The target is a bacterial carboxyvinyl-carboxyphosphonate phosphorylmutase.

Target sequence: MFKDLHRNEKPLIICNVWDVASALIAEQQGFSAIGTSSAAIASMLGQEDGEQIEFQQLLSIVDSICKASSLPLTVDIESGYGDTPQIIANNIIQLAELGVVGINIEDSVVVDGQRALCDAESFGRTLQSVTTQLNNAGVEVFINVRSDTYLLNVDNTLKASIERANIYQNSGADGLFLPCIQQPNDIKKVVNSTALPVNVMCVPDLPDFATLEKLGVKRISMGNYVHQAMLASLSSKLISIVKENSFSPLFV

Starting minibinder: STEAEERREQNLTSLKYWEYELVFYEGKLELAQNSGRKDEARIESLKKRVKGLKEHIASIKSQL

Folding the sequences together gives this model.
């Protein structure tokens, strides 16, 4: 079960993916689970992150990945792709019908290119309505709640994160994700403040996996850095072809 | 290390993260502006995103 992967002493390493090819590469390399990157998917479709692609486009890509890969797939649904808890729950049900075993949902929204944190209690009520509807429908999907307190560098970041973790745990979250948290003392305090498995993301100067294990982290994800690294490698090869007037750089 | 030093180091990580994002979006904007078939709505959207990223980076820097 996907939930059980968050209970091991060694953290679950999520490989972030955006298409069938990236998912199959992750499977070939021995990852235990994969997760979509919303930024990578939006970029692939010529759109911006922030729910600018259609939910149906996301479903189509997810369906292709689920059909091709045997790995557990968690899907980043950003703010939920809906204005009401009912729409959000229905979106999650549609993903579960494709074979998705988890989702990331976040307590921030993007308005006019600006990311803003939602009110914690208001988001908690939305989350509780969603999880109640999923339970009533008999749908089992791991609800990993992303809080953007560190990403947005809010005042009293650690305190705000702990307060939000408590609200979301009581609202039916299965996990807590704090992108951009990096300081070991902050990570330890968050882990100690909640029963939720804590997910941290690849960022510069993130502690190594052994240190994160000691701190009690249960899930480590890559964000969009894998996709960006792939694009950089492509760019480097194309630059060499142009400079050399030859396809030789492709055959090293 | 002190709490102030830990906060500064956390802010430096956030700054590095957003600086990577800015370079990525500046590249997207440059390509869209130089396209032979310009999409004015996309160019405007990317300009707003780049402006927002620069403002957020400046805000983080002001806390260092």
């Amino acid at each position: 079960m996907f939930k059980d992967l968050h209970r091991n002493e060694k953290p679950l390493i999520i490989c972030n993916v955006w298409d069938v090819a990236s998912a199959l590469i992750a499977e070939q390399q021995g990852f235990s689970a994969i997760g979509t990157s919303s930024a990578a998917i939006a970029s692939m479709l010529g759109q911006e992150d922030g729910e600018q692609i259609e939910f149906q486009q996301l479903l189509s890509i997810v369906d292709s990945i689920c059909k091709a890969s045997s790995l557990p797939l968690t899907v980043d649904i950003e703010s939920g792709y809906g204005d009401t808890p009912q729409i959000i729950a229905n979106n999650i049900i549609q993903l579960a019908e494709l074979g998705v075993v988890g989702i990331n949902i976040e307590d921030s929204v993007v308005v006019d290119g600006q990311r803003a944190l939602c009110d914690a209690e208001s988001f908690g009520r939305t989350l509780q309505s969603v999880t109640t509807q999923l339970n009533n429908a008999g749908v089992e999907v791991f609800i990993n709640v992303r809080s953007d307190t560190y990403l947005l560098n809010v005042d009293n970041t650690l305190k705000a994160s702990i307060e939000r973790a408590n609200i979301y745990q009581n609202s039916g979250a299965d996990g807590l994700f704090l992108p951009c948290i990096q300081q070991p003392n902050d990570i330890k305090k968050v882990v100690n403040s909640t029963a939720l498995p804590v997910n941290v993301m690849c960022v510069p100067d993130l502690p190594d996996f052994a240190t994160l294990e000691k701190l009690g982290v249960k899930r480590i994800s890559m964000g969009n850095y894998v996709h960006q690294a792939m694009l950089a490698s492509l760019s480097s090869k194309l630059i060499s072809i142009v400079k050399e007037n030859s396809f030789s750089p492709l055959f090293v | 290390s002190t709490e102030a030093e830990e906060r500064r180091e956390q802010n430096l990580t956030s700054l590095k993260y957003w600086e990577y994002e800015l370079v990525f979006y500046e590249g997207k904007l440059e390509l869209a502006q130089n396209s032979g078939r310009k999409d004015e709505a996309r160019i405007e959207s990317l300009k707003k995103r780049v402006k927002g990223l620069k403002e957020h980076i400046a805000s983080i820097k002001s806390q260092l």

All structures and outcomes here are computed predictions, with no experimental confirmation.

Trial 1 is Q63E, near the end of binder helix 2, where the glutamine hydrogen bonds to target N153. The complex is predicted to be looser than with the starting design, which stays in place. The variant has no reliable pose, so it is only an inference that this spot prefers a neutral amide, which can donate a hydrogen bond, to a carboxylate.

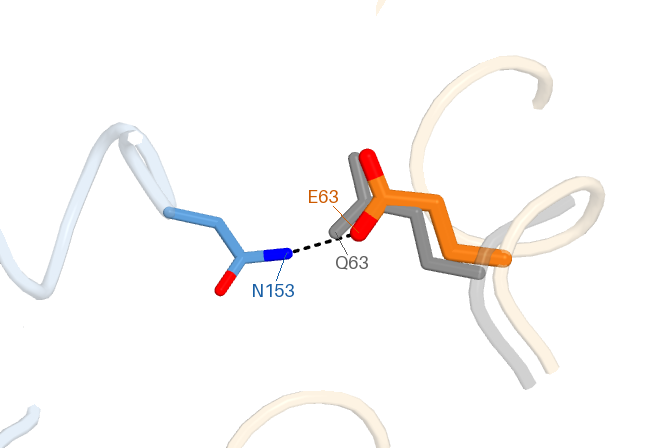
Q63E beside target N153, with the old side chain in gray, the new one in orange and target residues in blue. Here and below, any dashes link polar atoms that lie close in one sampled model; the text follows the consensus of the predictions, so the two can differ.

Trial 2 is Y17S+Y20R on helix 1. Y17 lies against target L151, C180, M201 and Y225, and Y20 also rests on Y225. Modelled binding drops sharply, and the binder cannot be placed with confidence. Serine would leave a largely hydrophobic patch uncovered, but this pair alone cannot show which mutation is responsible.

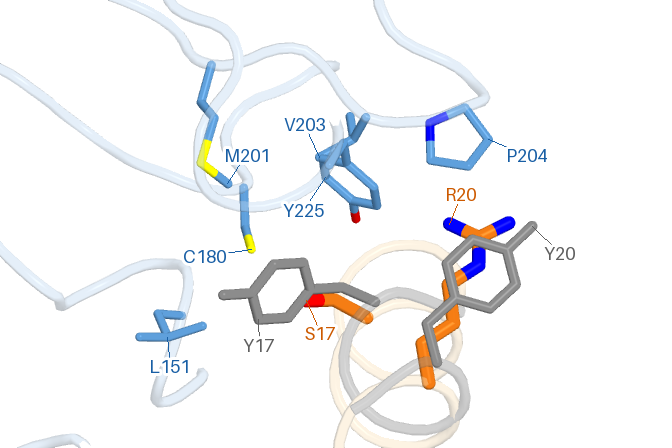
Y17S+Y20R with target L151, C180, M201, V203, P204 and Y225.

Trial 3, K51S, changes a helix 2 lysine that has no consistent contact with the target. Binding is expected to stay about the same, and the mutation is not kept. The serine finds no partner either, which probably explains the indifference, although binder R49 now touches target G113.

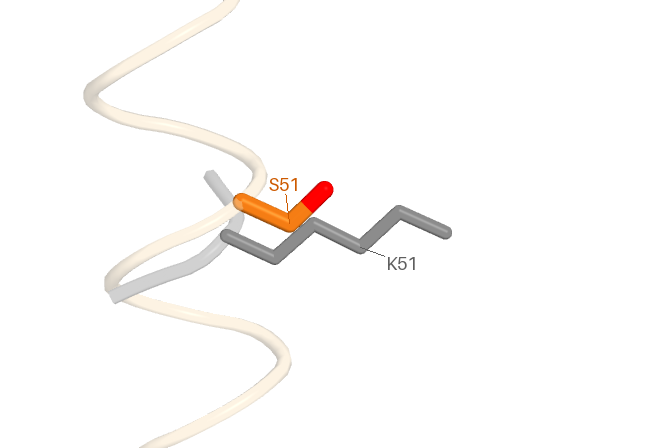
K51S, with no target residue near enough to draw.

Trial 4 is T13Y, at a helix 1 threonine nestled against target Q182 and V203. This variant is predicted to be a much weaker binder than the best design so far. No dependable pose emerges; a plausible reading is that the ring is too large for the space threonine occupies.

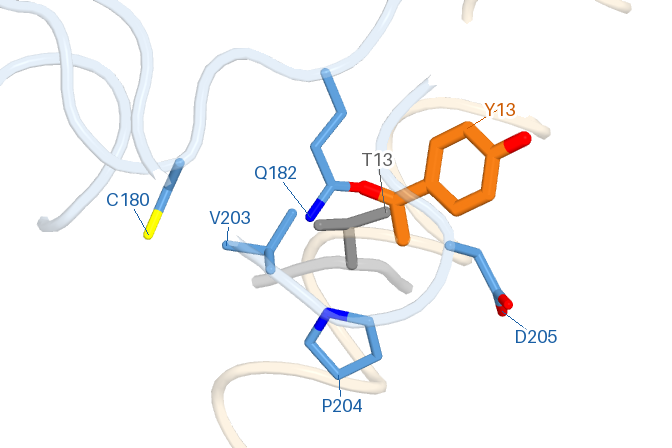
T13Y with target C180, Q182, V203, P204 and D205.

Trial 5 is Y25E, where the helix 1 tyrosine only grazes target E48 and D49. The computed outcome is no real change in binding, so Y25 stays. The glutamate sits near the like charge of target E48, and binder Y17 loses contact with target Y225, yet neither seems to cost much.

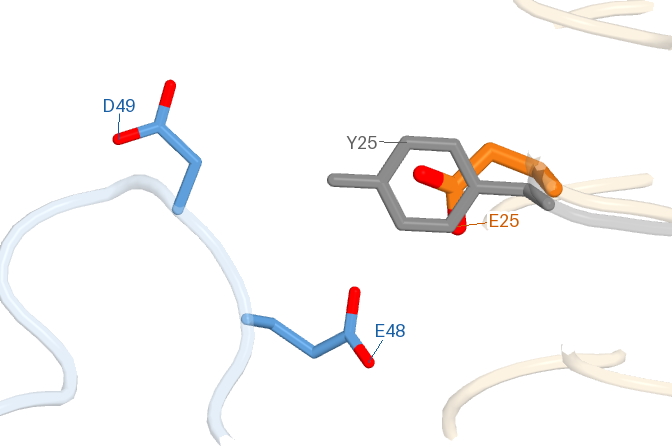
Y25E near target E48 and D49.

Trial 6 is E9F+G52L. E9 on helix 1 hydrogen bonds to target Q183, while G52 on helix 2 just brushes target Q114. The modelled complex is likely far looser than with the best design so far. Without a trustworthy pose, the loss of a polar partner cannot be separated from added bulk at either site.

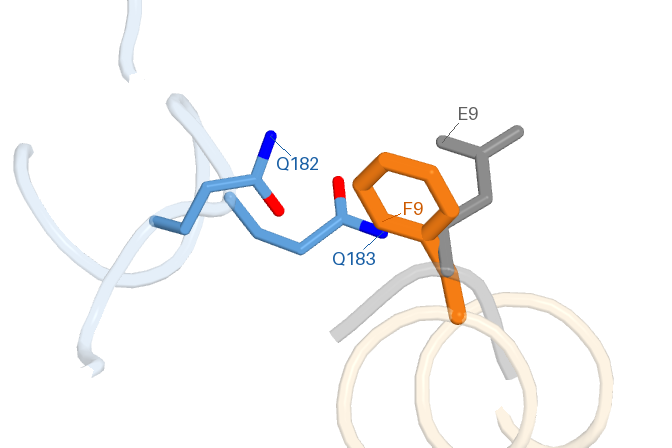
E9F with target Q182 and Q183.

Trial 7 takes Y20R alone, replacing the ring that rests on target Y225. Predicted binding rises, and this becomes the best design so far. Arginine still lies against Y225, and binder T13 gains a hydrogen bond to the backbone of target P204. A long cationic side chain can suit an aromatic neighbor, which may be the advantage. The result also points to Y17S as the damaging half of trial 2.

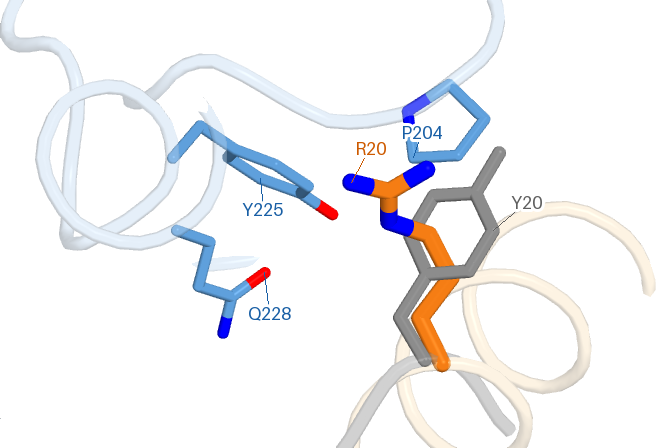
Y20R with target P204, Y225 and Q228.

Trial 8 adds K48Y to the Y20R design, at a helix 2 lysine in light contact with target D112 and Q114. Binding probably deteriorates, by the prediction. The tyrosine settles against both residues and binder R49 bonds to the backbone of target D49, but binder Q10 stops packing against target Q182 and the T13 backbone bond disappears. Fitting a ring here may disturb how helix 1 sits.

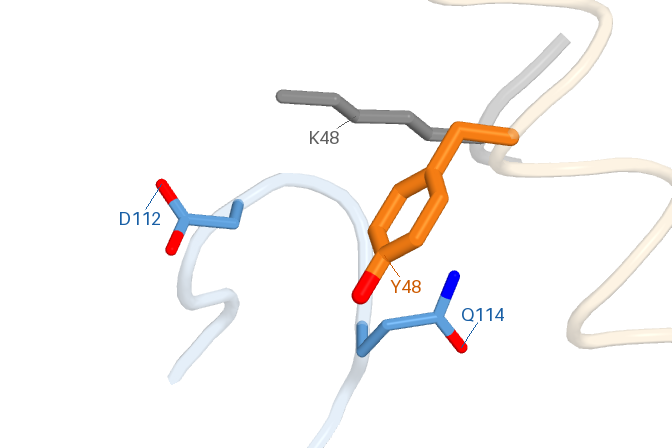
K48Y with target D112 and Q114.

Trial 9 is K16N on helix 1. The lysine lies along target P204 and forms a salt bridge with target D205. The variant is a weaker binder in the model than the best design so far. Asparagine hardly reaches P204, and both the salt bridge and the T13 backbone bond go. New hydrogen bonds from binder N11 to target N153 and binder S14 to the target Y150 backbone do not compensate, suggesting that this position needs length and positive charge.

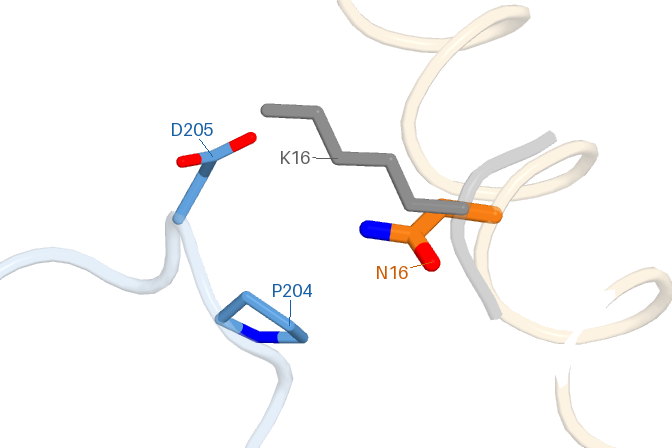
K16N with target P204 and D205.

Trial 10 is K28M, at a helix 1 lysine that forms a salt bridge with target E48. The predicted outcome is a loss of binding. Methionine makes no lasting contact, and binder R42 also loses its bridge to E48, although binder R49 picks one up. Since methionine has much of lysine's length, the charge is probably what counts.

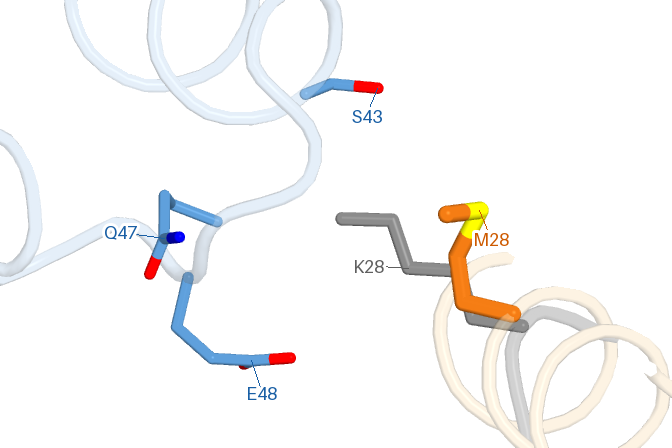
K28M with target S43, Q47 and E48.

Trial 11 is F24I+L53I. F24 on helix 1 touches target Q228 and L231, while L53 on helix 2 has no regular target partner. The complex is predicted to be tighter than with the best design so far, and both mutations are carried forward with Y20R. I24 keeps only Q228, and I53 stays off the interface. Elsewhere, binder K48 packs against target D112 and binder E55 hydrogen bonds to target Q114. The helices may seat a little differently, but neither mutation can be credited alone.

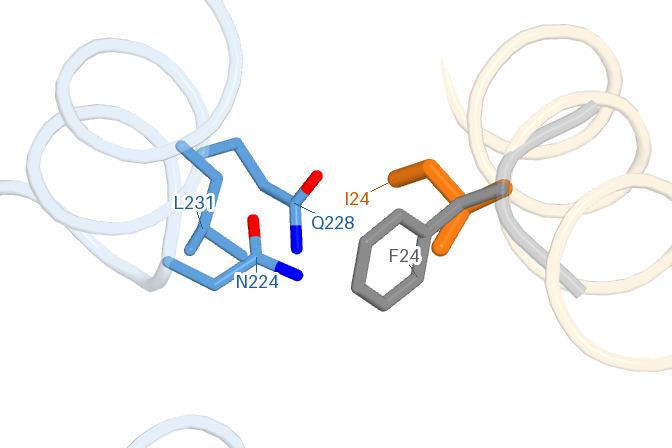
F24I with target N224, Q228 and L231.

Trial 12 is R20E+R42L. R20 now lies against target Y225 and Q228, and R42 on helix 2 has its salt bridge to target E48. Binding falls steeply in the model. E20 hydrogen bonds to Y225, L42 scarcely reaches E48, and the binder shifts, breaking its contacts from K16 to target P204, K28 to target E48 and R49 to target G113. Losing positive charge probably suits this acidic surface poorly, though each mutation's share is unknown.

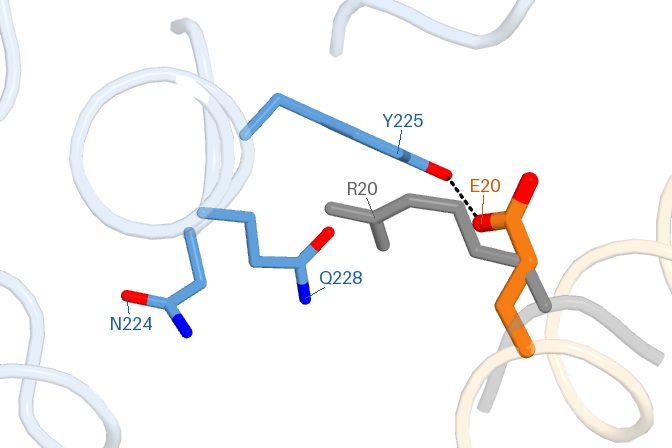
R20E with target N224, Y225 and Q228.

Trial 13 is K48N, at a lysine that now both packs against target D112 and forms a salt bridge with it. Predicted binding is essentially unchanged, and K48 stays. N48 makes a backbone hydrogen bond with target Q114, binder E55 loses its bond to that residue, and binder Q10 gains contact with target Q183. The salt bridge looks dispensable, so the trouble with K48Y was more likely bulk than lost charge.

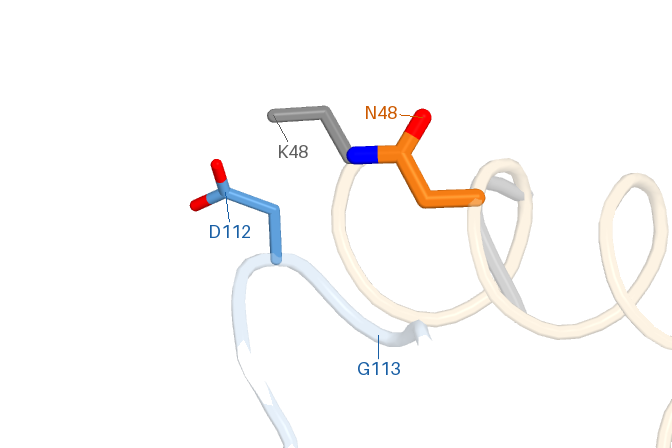
K48N with target D112 and G113.

Trial 14 is H56N on helix 2, where histidine hydrogen bonds to the backbone of target L151 and leans on target L152. The variant is predicted to bind much like the best design so far and is not kept. N56 only skims target Q114, R115 and L152, and the E55 bond is lost. Gains elsewhere may offset this: binder S14 bonds to the target Y150 backbone, while binder Y17 and W18 contact target M201 and R115, respectively.

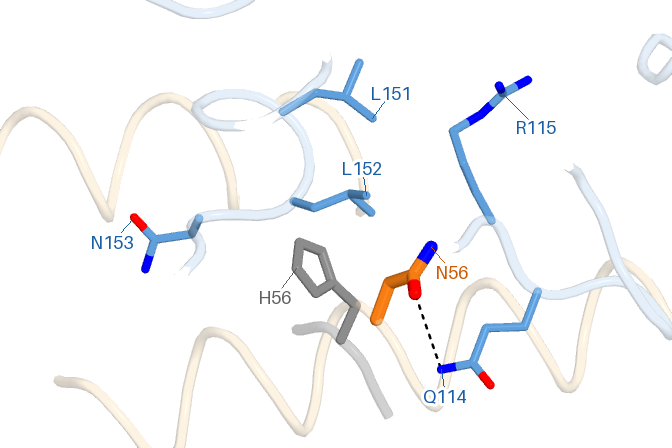
H56N with target Q114, R115, L151, L152 and N153.

Trial 15 is Q10V+Q63H. Q10 on helix 1 fits against target Y150, I181 and Q182 and hydrogen bonds to the backbone of target C180, Q182 and Q183; Q63 bonds to target N153. The complex is expected to be far looser than with the best design so far. V10 retains only Y150, and H63 has no stable partner. Binder E6, K16 and E55 also lose contacts, though E9 gains packing against target Q183. Both mutations remove hydrogen bonds, so either could contribute.

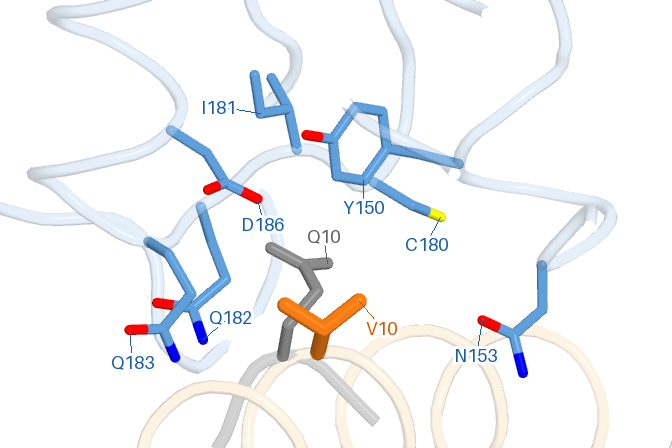
Q10V with target Y150, N153, C180, I181, Q182, Q183 and D186.

Trial 16 is R42K, at the helix 2 arginine paired with target E48. Modelled binding holds steady, and R42 is retained. Lysine hydrogen bonds to the backbone of target G46 in place of the salt bridge, and binder E55 lets go of target Q114. That particular bridge seems unnecessary, at least while the position stays positive.

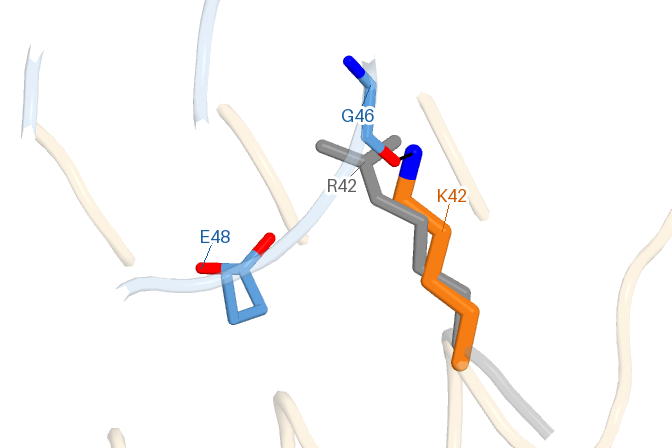
R42K with target G46 and E48.

Trial 17 is Q10V alone, replacing the glutamine that bonds to the target loop from C180 to Q183. Binding is predicted to deteriorate greatly. Valine touches target Y150, N153 and T157 but cannot make those side chain hydrogen bonds. Binder E6 loses target Q183 and N185 and ends up near the like charge of target D186. New contacts from binder R7 to target D155 and binder E9 to Q183 do not rescue it. Q10 appears to anchor this end of the helix, and its loss could suffice to explain trial 15.

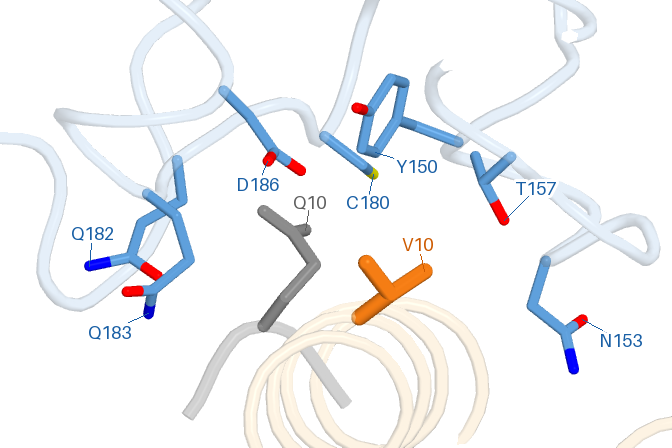
Q10V with target Y150, N153, T157, C180, Q182, Q183 and D186.

Trial 18 is S14V, at a helix 1 serine in faint contact with target Y150. The computed outcome is a gain in binding, and the mutation is kept. Valine packs against target L151 and binder Y17 regains target M201, although binder H56 loses its contacts with target L151 and L152, and binder E6 no longer packs against target N185. A small nonpolar side chain probably fills out the hydrophobic cluster around L151 better than a hydroxyl does.

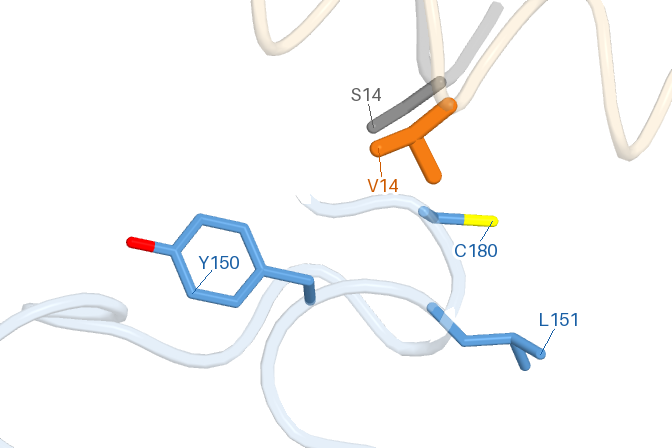
S14V with target Y150, L151 and C180.

The best design overall carries S14V+Y20R+F24I+L53I. It has a confidently modelled interface and is predicted to bind far better than the start.

Its sequence: STEAEERREQNLTVLKYWERELVIYEGKLELAQNSGRKDEARIESLKKRVKGIKEHIASIKSQL

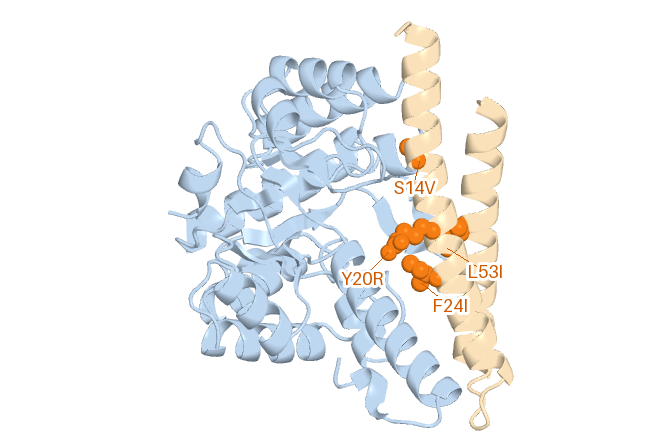
The whole final complex, with the target in pale blue, the binder in pale orange and side chains that differ from the start as orange spheres.

Against this target, the predictions favor a binder whose helix 1 carries most of the interface. They favor glutamine at 10 to hydrogen bond with the backbone of the target's C180 to Q183 loop, and a compact residue such as threonine at 13. Around target L151 and M201 they favor hydrophobic cover, from a small valine at 14 and a large tyrosine at 17; the neighboring binder W18 also touches L151 but is untested. Long positive side chains do well at 16, facing target D205, at 20, against target Y225, and at 28, facing target E48.

Isoleucines at 24 and 53 are favored as a pair, and glutamine at 63 is worth keeping for target N153. Binder positions 25, 42, 48, 51 and 56 each accept at least one substitution with little predicted effect. The things to avoid are aromatic bulk at 13 or 48, a side chain that cannot hydrogen bond at 10, an acid at 63, a neutral residue at 16 or 28, and probably a small one at 17, along with the pairs E9F+G52L and R20E+R42L.